Scientist: The target is an anti-sigma factor antagonist from Kribbella, possibly a single domain of it. Where does the 87-residue minibinder sit?

Target sequence: MPTDVSGPFVCGWSAVGDCAVVRVAGRIDDVSAPTFETELHHVITTKRPTLVVDLRRVSHMDRAGIEVLRTAGELAIQHDGWLRIAGAASWLAELLSDLGERIRQYPSLADALPSYRPAPST

Starting binder: SRLVRLARAIMEEPTEETFIAFFLAYDASFEEARKRYGPDNEEVMGRYDRLFALFNRANQIYEDGLNEESRARIIAILEQLIAVLRQ

Predicted structure:
Amino acid sequence: MPTDVSGPFVCGWSAVGDCAVVRVAGRIDDVSAPTFETELHHVITTKRPTLVVDLRRVSHMDRAGIEVLRTAGELAIQHDGWLRIAGAASWLAELLSDLGERIRQYPSLADALPSYRPAPST
Amino acid sequence: SRLVRLARAIMEEPTEETFIAFFLAYDASFEEARKRYGPDNEEVMGRYDRLFALFNRANQIYEDGLNEESRARIIAILEQLIAVLRQ
């Protein structure tokens, strides 16, 4: 029996200086898309509107997932931020090419993050 | 290992800096394993997914506010993370 290549859907964020990195694993489809949307919107509105979505562990994405990314990118802009995509496999990068210049894609997480700086402290 | 050492550093002093140090080392390790074993190797990639989930939960507790109770929760999670690293 093949291992479930989609695995359980996992979505979470970590702070990297002034940015958030949202890591996603598994399938992004009509079942998981609401959870994905809720997490992105929560991060944008309550934590950091400058975020990188790491898609290296995404095994599948349909139209529902694409729409979540598009609307989250619009929301980030509305909050004076941005949404960047990192690490999408070639099949996924092609699928996401229609998101346009508003949501840019980067080959790696390091490329998508601005120069790291810790939050100001004493 | 490096990840074990960095996880222990968070346990001793949970700060933005210790969390970020682990995150960057984890990301480098994950990318190296992904290149070496392939993105379809679910045994290896799944292990990294479990490590990420534990780290992420600890980081979220930290971001919500550090106190004696949340510090204890972070330490417990990172002990689980170290156990995964040693398997």

Colleague: Its second and third helices lie across the target's strands and neighboring loops. The target offers a nonpolar patch at Val16, Val21 and Leu109, hydrogen-bonding groups along Trp13 to Ala15, and a basic cluster of Arg23, Arg56 and Arg57. All structures and effects of sequence changes here come from computational prediction, not measurement.

Scientist: What about Tyr26→Asp/Glu31→Trp/Gln60→Leu in the binder? On the target, the tyrosine rests against Arg23, the glutamate pairs with Arg56, and the glutamine hydrogen-bonds to Trp13.

Colleague: That candidate is predicted to impair binding severely, and no reliable complex emerges. Disturbing three contacts at once may be too much, though their shares can't be separated.

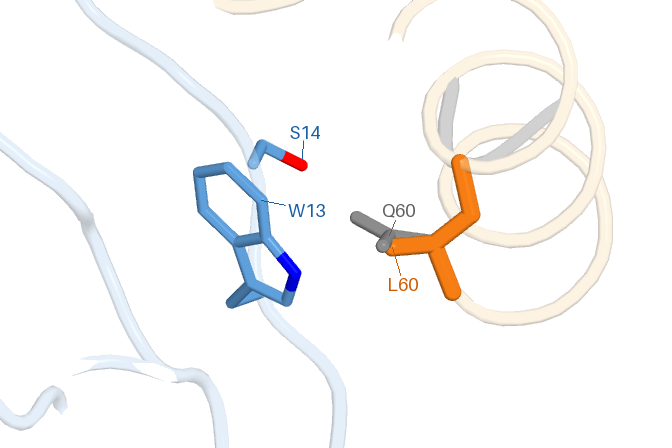
Gln60→Leu overlaid on the earlier pose near target Trp13 and Ser14, with the old side chain gray, the new one orange and target residues blue. Dashes in these pictures mark polar contacts in a single prediction; the description keeps to bonds found in a majority of the models.

Scientist: And Phe30→Thr/Glu42→Trp/Gln60→Tyr? Besides the same glutamine, this replaces a ring lying on target Arg56 and Arg57, and a salt bridge to Arg57.

Colleague: The predicted effect is negative. The new tryptophan meets target Ser6 and the tyrosine target Trp13, but threonine only grazes Arg57. The new packing probably can't repay the loosened hold on the arginines.

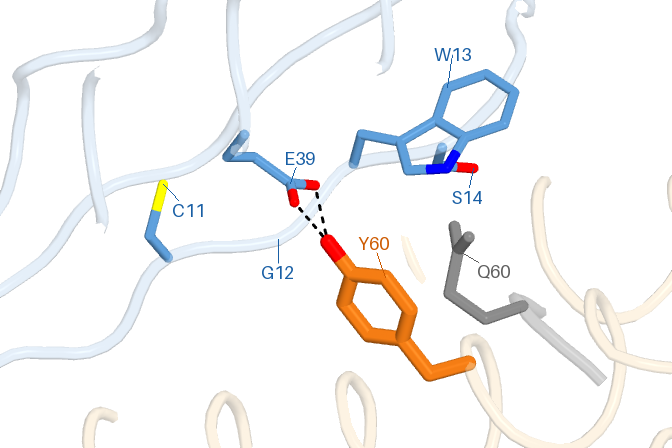
Gln60→Tyr beside target Gly12, Trp13 and Ser14.

Scientist: How does Met45→Gln/Phe55→His fare? The methionine leans on target Arg57, while the phenylalanine just brushes target Ser14.

Colleague: It is computed to be unfavorable. The binder shifts, both new side chains make only marginal contact, and binder Glu42 loses its salt bridge. Methionine may help position Arg57 by supporting its hydrocarbon stem.

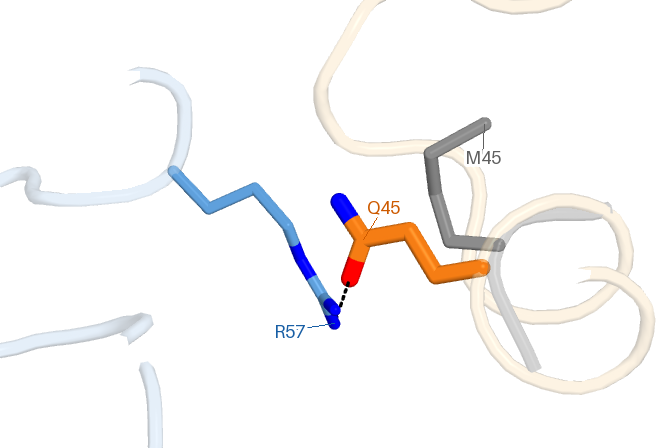
Met45→Gln near target Arg57, with the old binder overlaid on the new pose.

Scientist: Take Ile20→Phe/Phe30→Arg/Asn56→Glu. On the target, the isoleucine touches Val16 and Tyr116, the ring covers Arg56 and Arg57, and the asparagine hydrogen-bonds to Trp13 and Ser14.

Colleague: This is expected to be a much weaker binder, with no dependable placement. Putting a positive charge beside two arginines is one plausible cause.

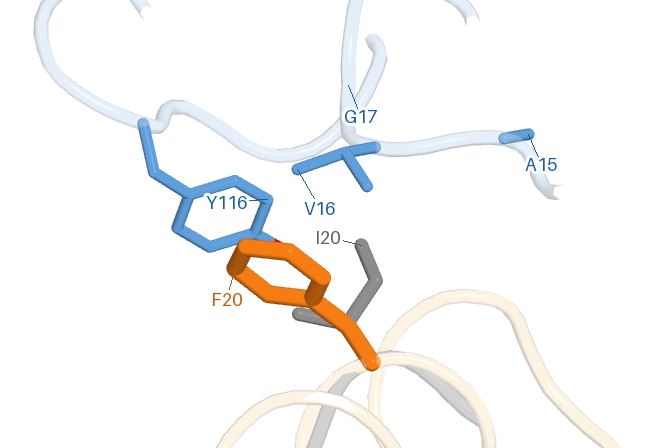
Ile20→Phe overlaid on the earlier pose near target Val16 and Tyr116.

Scientist: What of Tyr26→Phe/Ile77→Thr? The tyrosine contacts target Arg23, and the isoleucine, in the fourth helix, has no lasting target contact.

Colleague: The pair is predicted to improve binding greatly, so it becomes the best design so far and the basis for further replacements. Neither new residue steadily touches the target. Elsewhere, binder Phe55 settles onto target Ser14 and binder Asn56 onto target Trp13, while some hydrogen bonding to Trp13 disappears. These contacts don't clearly explain so large a gain.

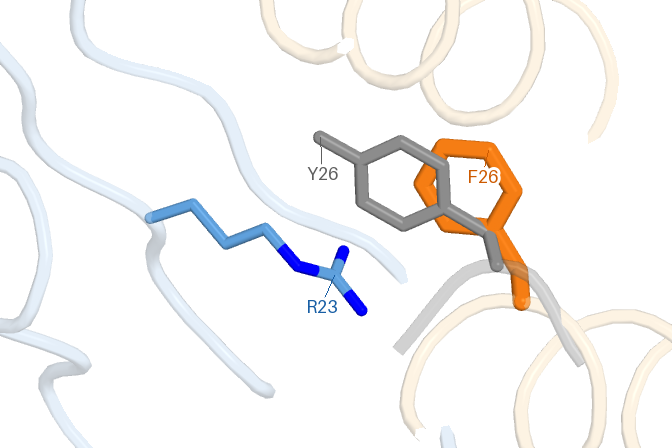
Tyr26→Phe beside target Arg23.

Scientist: Then Phe55→Tyr alone, where the ring now lies against target Ser14?

Colleague: The predicted effect is positive, and the replacement is carried forward. Tyrosine keeps that contact, and binder Leu24 gains one with target Arg117. A hydroxyl may suit this polar surface, although no new hydrogen bond appears.

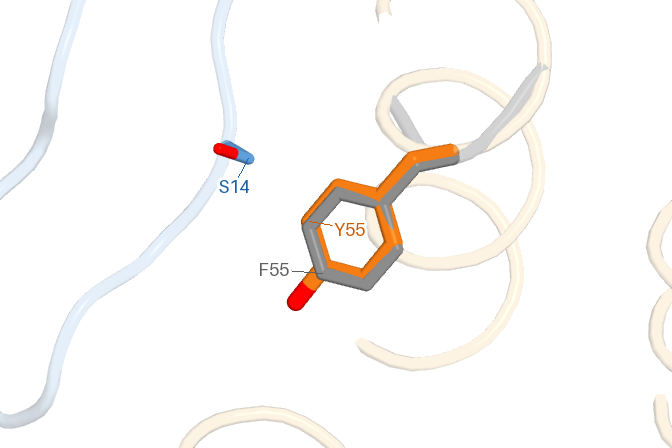
Phe55→Tyr beside target Ser14.

Scientist: Consider Ile20→Asp/Gly46→Leu/Gln60→Phe. The first two skim target Gly17 and Arg57 respectively, and the glutamine bonds to the backbone of target Trp13.

Colleague: Against the best design so far, it is computed to be strongly unfavorable. The binder moves, aspartate meets target Ala15, leucine still hardly reaches Arg57, and phenylalanine finds no steady partner. Losing the backbone bond or bringing charge near the nonpolar patch could be responsible.

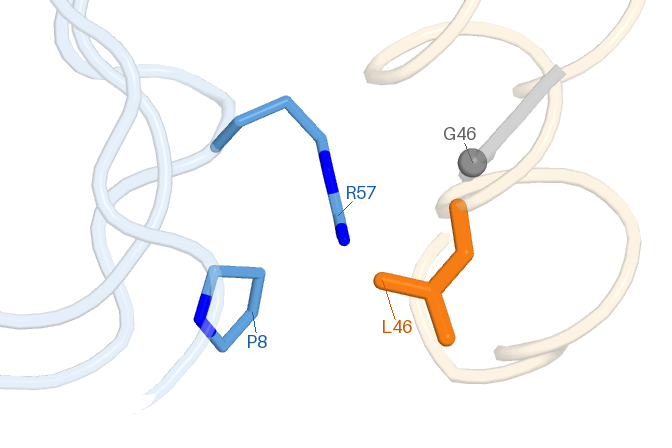
Gly46→Leu near target Pro8 and Arg57.

Scientist: What happens with Phe23→Gln/Tyr55→Gln? The first ring sits on target Val16 and Leu109, the second on target Ser14.

Colleague: Predicted binding is far weaker, and the binder has no convincing position. Flexible, polar glutamines probably can't reproduce the broad packing of rings, especially on the nonpolar patch.

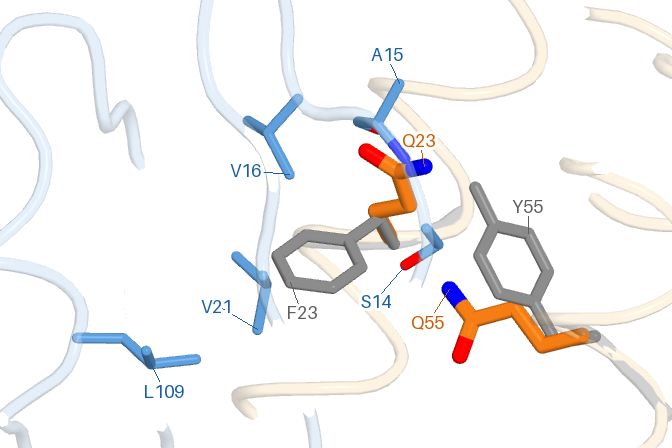
Phe23→Gln/Tyr55→Gln overlaid on the earlier pose near target Ser14, Val16, Val21 and Leu109.

Scientist: And Glu12→Ala/Phe52→Tyr? The glutamate, in the first helix, has no regular target partner, while the phenylalanine lies against target Arg23.

Colleague: Predicted binding is essentially unchanged, so neither is kept. Alanine stays off the target and tyrosine retains the Arg23 contact, suggesting that the ring does the same job as before.

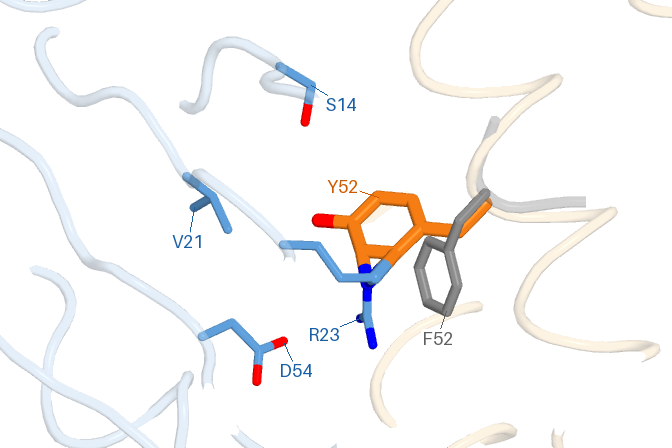
Phe52→Tyr among target Ser14, Val21, Arg23 and Asp54.

Scientist: How about Ile20→Lys/Ala25→Asp/Arg34→Gln? The isoleucine grazes target Gly17, the alanine has no stable contact, and the arginine presses against target Arg56 despite their like charges.

Colleague: The predicted effect is strongly negative. Lysine reaches target Val16, aspartate has no target partner, and glutamine scarcely meets Arg56. Binder Tyr55 also loses its packing against target Ser14. Any relief from repulsion seems outweighed, perhaps by lost packing or the new charges.

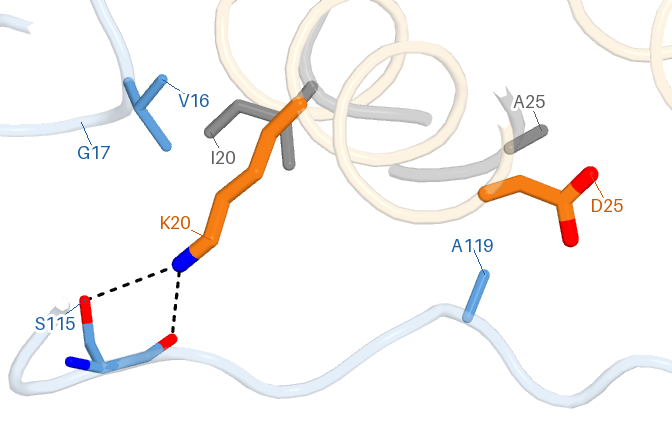
Ile20→Lys/Ala25→Asp with target Val16, Gly17, Ser115 and Ala119.

Scientist: Next is Glu42→Gln/Phe52→Lys/Asp64→Gln. The acids form salt bridges with target Arg57 and Lys47 respectively, and the ring contacts target Arg23.

Colleague: A much weaker binder is expected. In a shifted pose, both glutamines lose touch with the target, and lysine only brushes its Trp13 and Ser14. Removing two acids while adding a base likely clashes with this positively charged site.

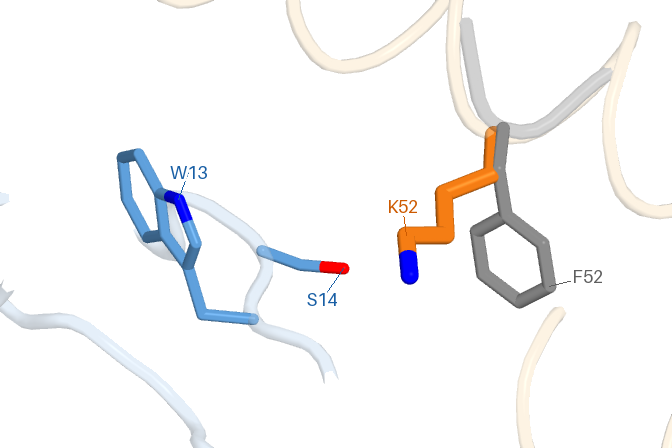
Phe52→Lys near target Trp13 and Ser14, with the old binder overlaid on the new pose.

Scientist: What about Arg2→Tyr/Glu16→Asn/Phe52→Tyr? The arginine has no steady contact, the glutamate skims target Gly17, and the ring again starts on target Arg23.

Colleague: It is computed to be about neutral and isn't adopted. The first two new residues stay off the target. Binder Tyr52 adds a hydrogen bond to target Arg56, and binder Asp49 pairs with target Arg23. However, binder Leu24 leaves target Arg117 and Pro118, so gains and losses may cancel.

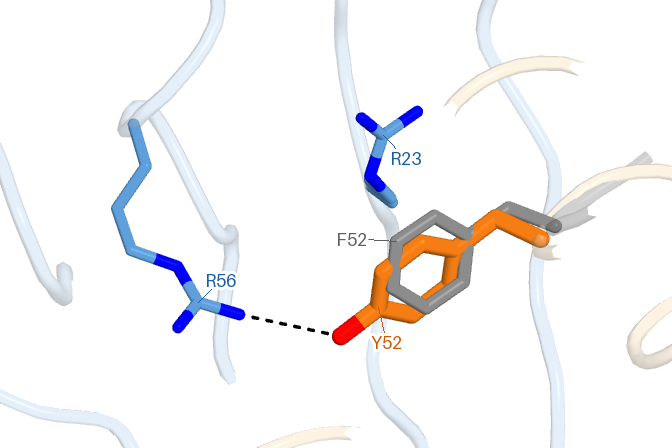
Phe52→Tyr beside target Arg23 and Arg56.

Scientist: And Glu42→Gln/Tyr55→Gly, at the salt bridge to target Arg57 and the ring on target Ser14?

Colleague: That is predicted to impair binding sharply. The binder repositions, glutamine just reaches target Asp4, and glycine makes no lasting contact. Both candidates containing Glu42→Gln shift, hinting that the salt bridge sets the orientation, though glycine could also loosen the helix.

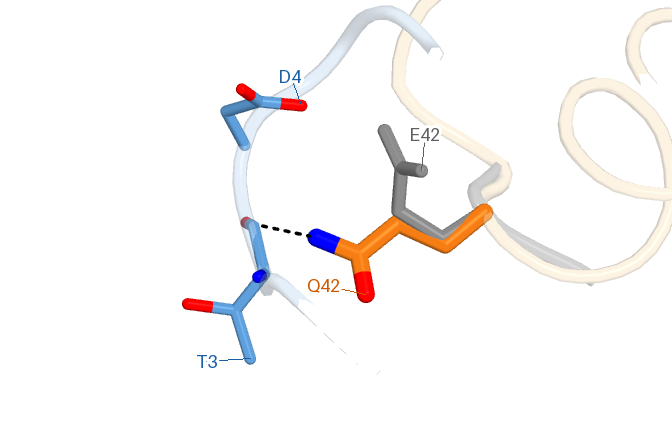
Glu42→Gln near target Thr3 and Asp4, with the old binder overlaid on the new pose.

Scientist: What does Asp27→Leu/Met45→Val do? On the target, the aspartate pairs with Arg56 and hydrogen-bonds to Tyr116, while the methionine supports Arg57.

Colleague: It is computed to be highly unfavorable, leaving no trustworthy arrangement. Leucine can make neither polar interaction, and valine is shorter and less suited to helices than methionine, so both may contribute.

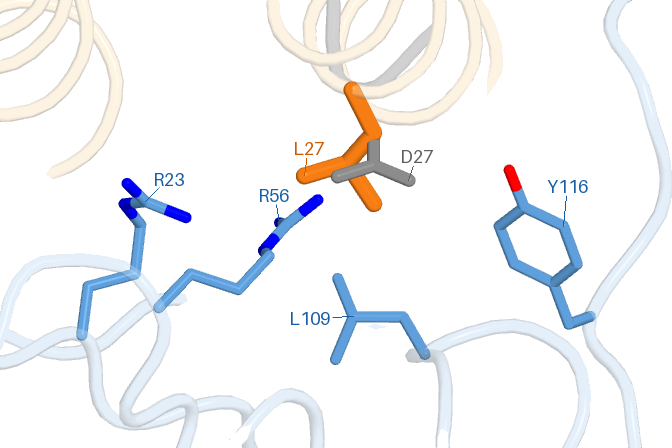
Asp27→Leu overlaid on the earlier pose among target Arg23, Arg56, Leu109 and Tyr116.

Scientist: And Asp27→Pro/Phe52→Tyr, changing that same aspartate along with the ring on target Arg23?

Colleague: The predicted effect is very negative, again without a credible complex. Since Phe52→Tyr is tolerated in other candidates, suspicion falls on proline, which removes the charge and can distort the second helix.

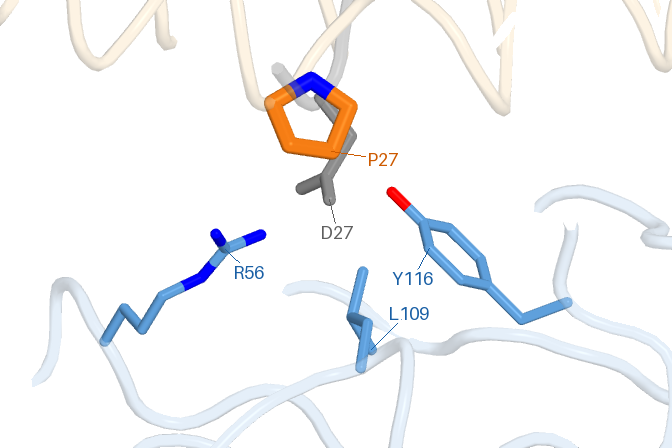
Asp27→Pro overlaid on the earlier pose near target Arg56, Leu109 and Tyr116.

Scientist: Take Arg2→Leu/Phe23→Leu/Asp49→Tyr. The arginine has no target partner, the ring covers target Val16 and Leu109, and the aspartate pairs with target Arg57.

Colleague: This candidate is expected to bind far more weakly. The pose changes, with binder Leu2 still free and binder Leu23 on target Arg23 and Leu109. Tyrosine reaches target Val5, Ser6, Ala25 and Arg57, bonding to that arginine's backbone. These added contacts apparently don't make up for the ring and salt bridge.

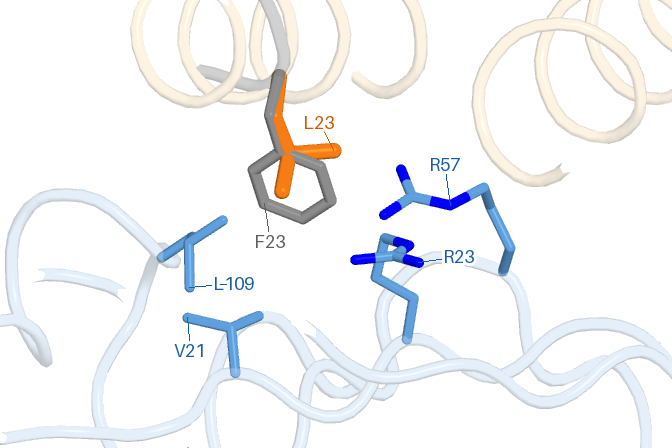
Phe23→Leu near target Val21, Arg23 and Leu109, with the old binder overlaid on the new pose.

Scientist: How does Gly46→Thr/Phe52→Tyr/Asn56→Ala fare? On the target, the glycine grazes Arg57, the ring contacts Arg23, and the asparagine touches Trp13 and hydrogen-bonds to Ser14.

Colleague: It is predicted to improve binding and becomes the best design so far. Threonine and alanine make only light contact. Tyrosine now lies against target Gly12, Ser14 and Arg23, hydrogen-bonding to Ser14's backbone and side chain, and binder Asp49 gains a salt bridge to Arg23. Earlier candidates with this tyrosine show no predicted gain, so the smaller alanine may give it access to Ser14, but no candidate isolates that effect.

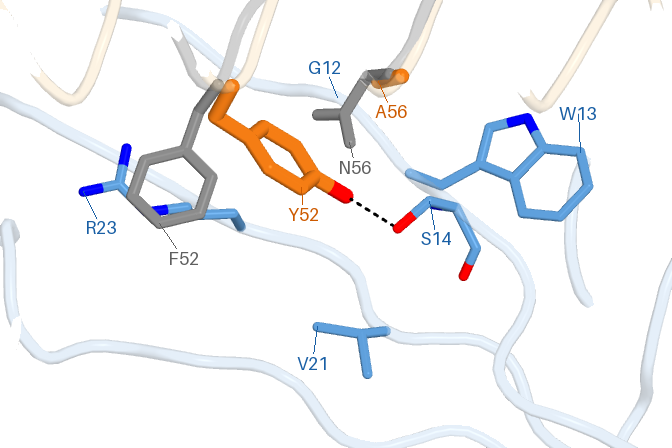
Phe52→Tyr/Asn56→Ala beside target Gly12, Trp13, Ser14 and Arg23.

Scientist: What about Ile20→Asn/Asp49→Leu/Ala56→Met? On the target, the isoleucine brushes Val16 and Gly17, the aspartate bridges Arg23 and Arg57, and the alanine skims Trp13 and Ser14.

Colleague: It is computed to be very unfavorable, and the binder can't be placed reliably. Leucine gives up the salt bridges, and methionine might crowd binder Tyr52.

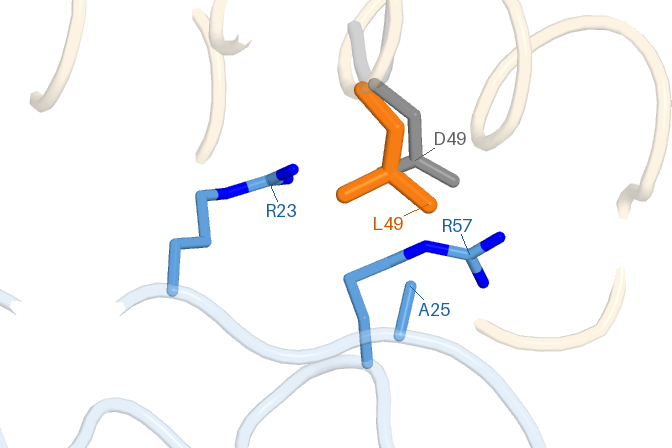
Asp49→Leu overlaid on the earlier pose near target Arg23, Ala25 and Arg57.

Scientist: Which design is best overall?

Colleague: The one carrying Tyr26→Phe/Gly46→Thr/Phe52→Tyr/Phe55→Tyr/Asn56→Ala/Ile77→Thr. Its interface is confidently modelled, and it is expected to be a much stronger binder than the starting design.

Final sequence: SRLVRLARAIMEEPTEETFIAFFLAFDASFEEARKRYGPDNEEVMTRYDRLYALYARANQIYEDGLNEESRARIIATLEQLIAVLRQ

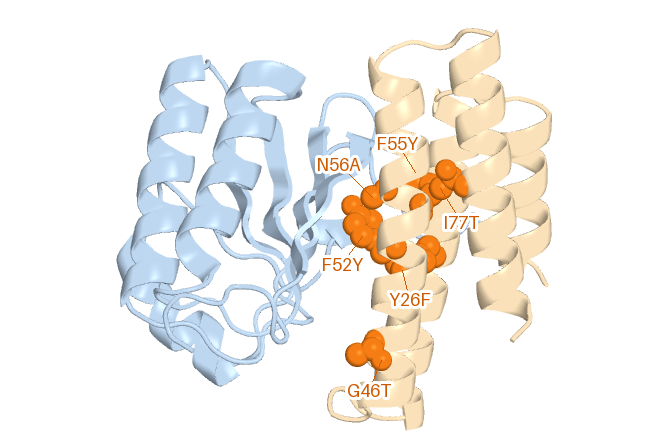
The whole final complex, with the target pale blue, the binder pale orange and side chains that differ from the start as orange spheres.

Scientist: So what does this target want from a binder?

Colleague: The predictions favor acids facing its basic residues. Binder Asp27 and Glu31 pair with target Arg56, binder Glu42 and Asp49 with target Arg57, and Asp49 also with target Arg23. Binder Glu63 and Asp64 meet target Arg48 and Lys47.

They also favor large side chains for packing, with binder Phe23 on the nonpolar patch and binder Phe30 and Met45 against the arginines. Along the target's Trp13 to Ala15 strand, the preferred binder has tyrosines at 52 and 55, a small residue at 56 alongside Tyr52, and the amides Asn59 and Gln60 bonding to the backbone. Binder Phe26 and Thr77 are favored together despite making no steady target contact.

The predictions argue against removing the interface acids, adding positive charge near the arginines, shrinking the contacting rings, or putting proline or glycine at helical contact positions. Most of those warnings come from combined replacements, so they are firmer as a pattern than for any single position.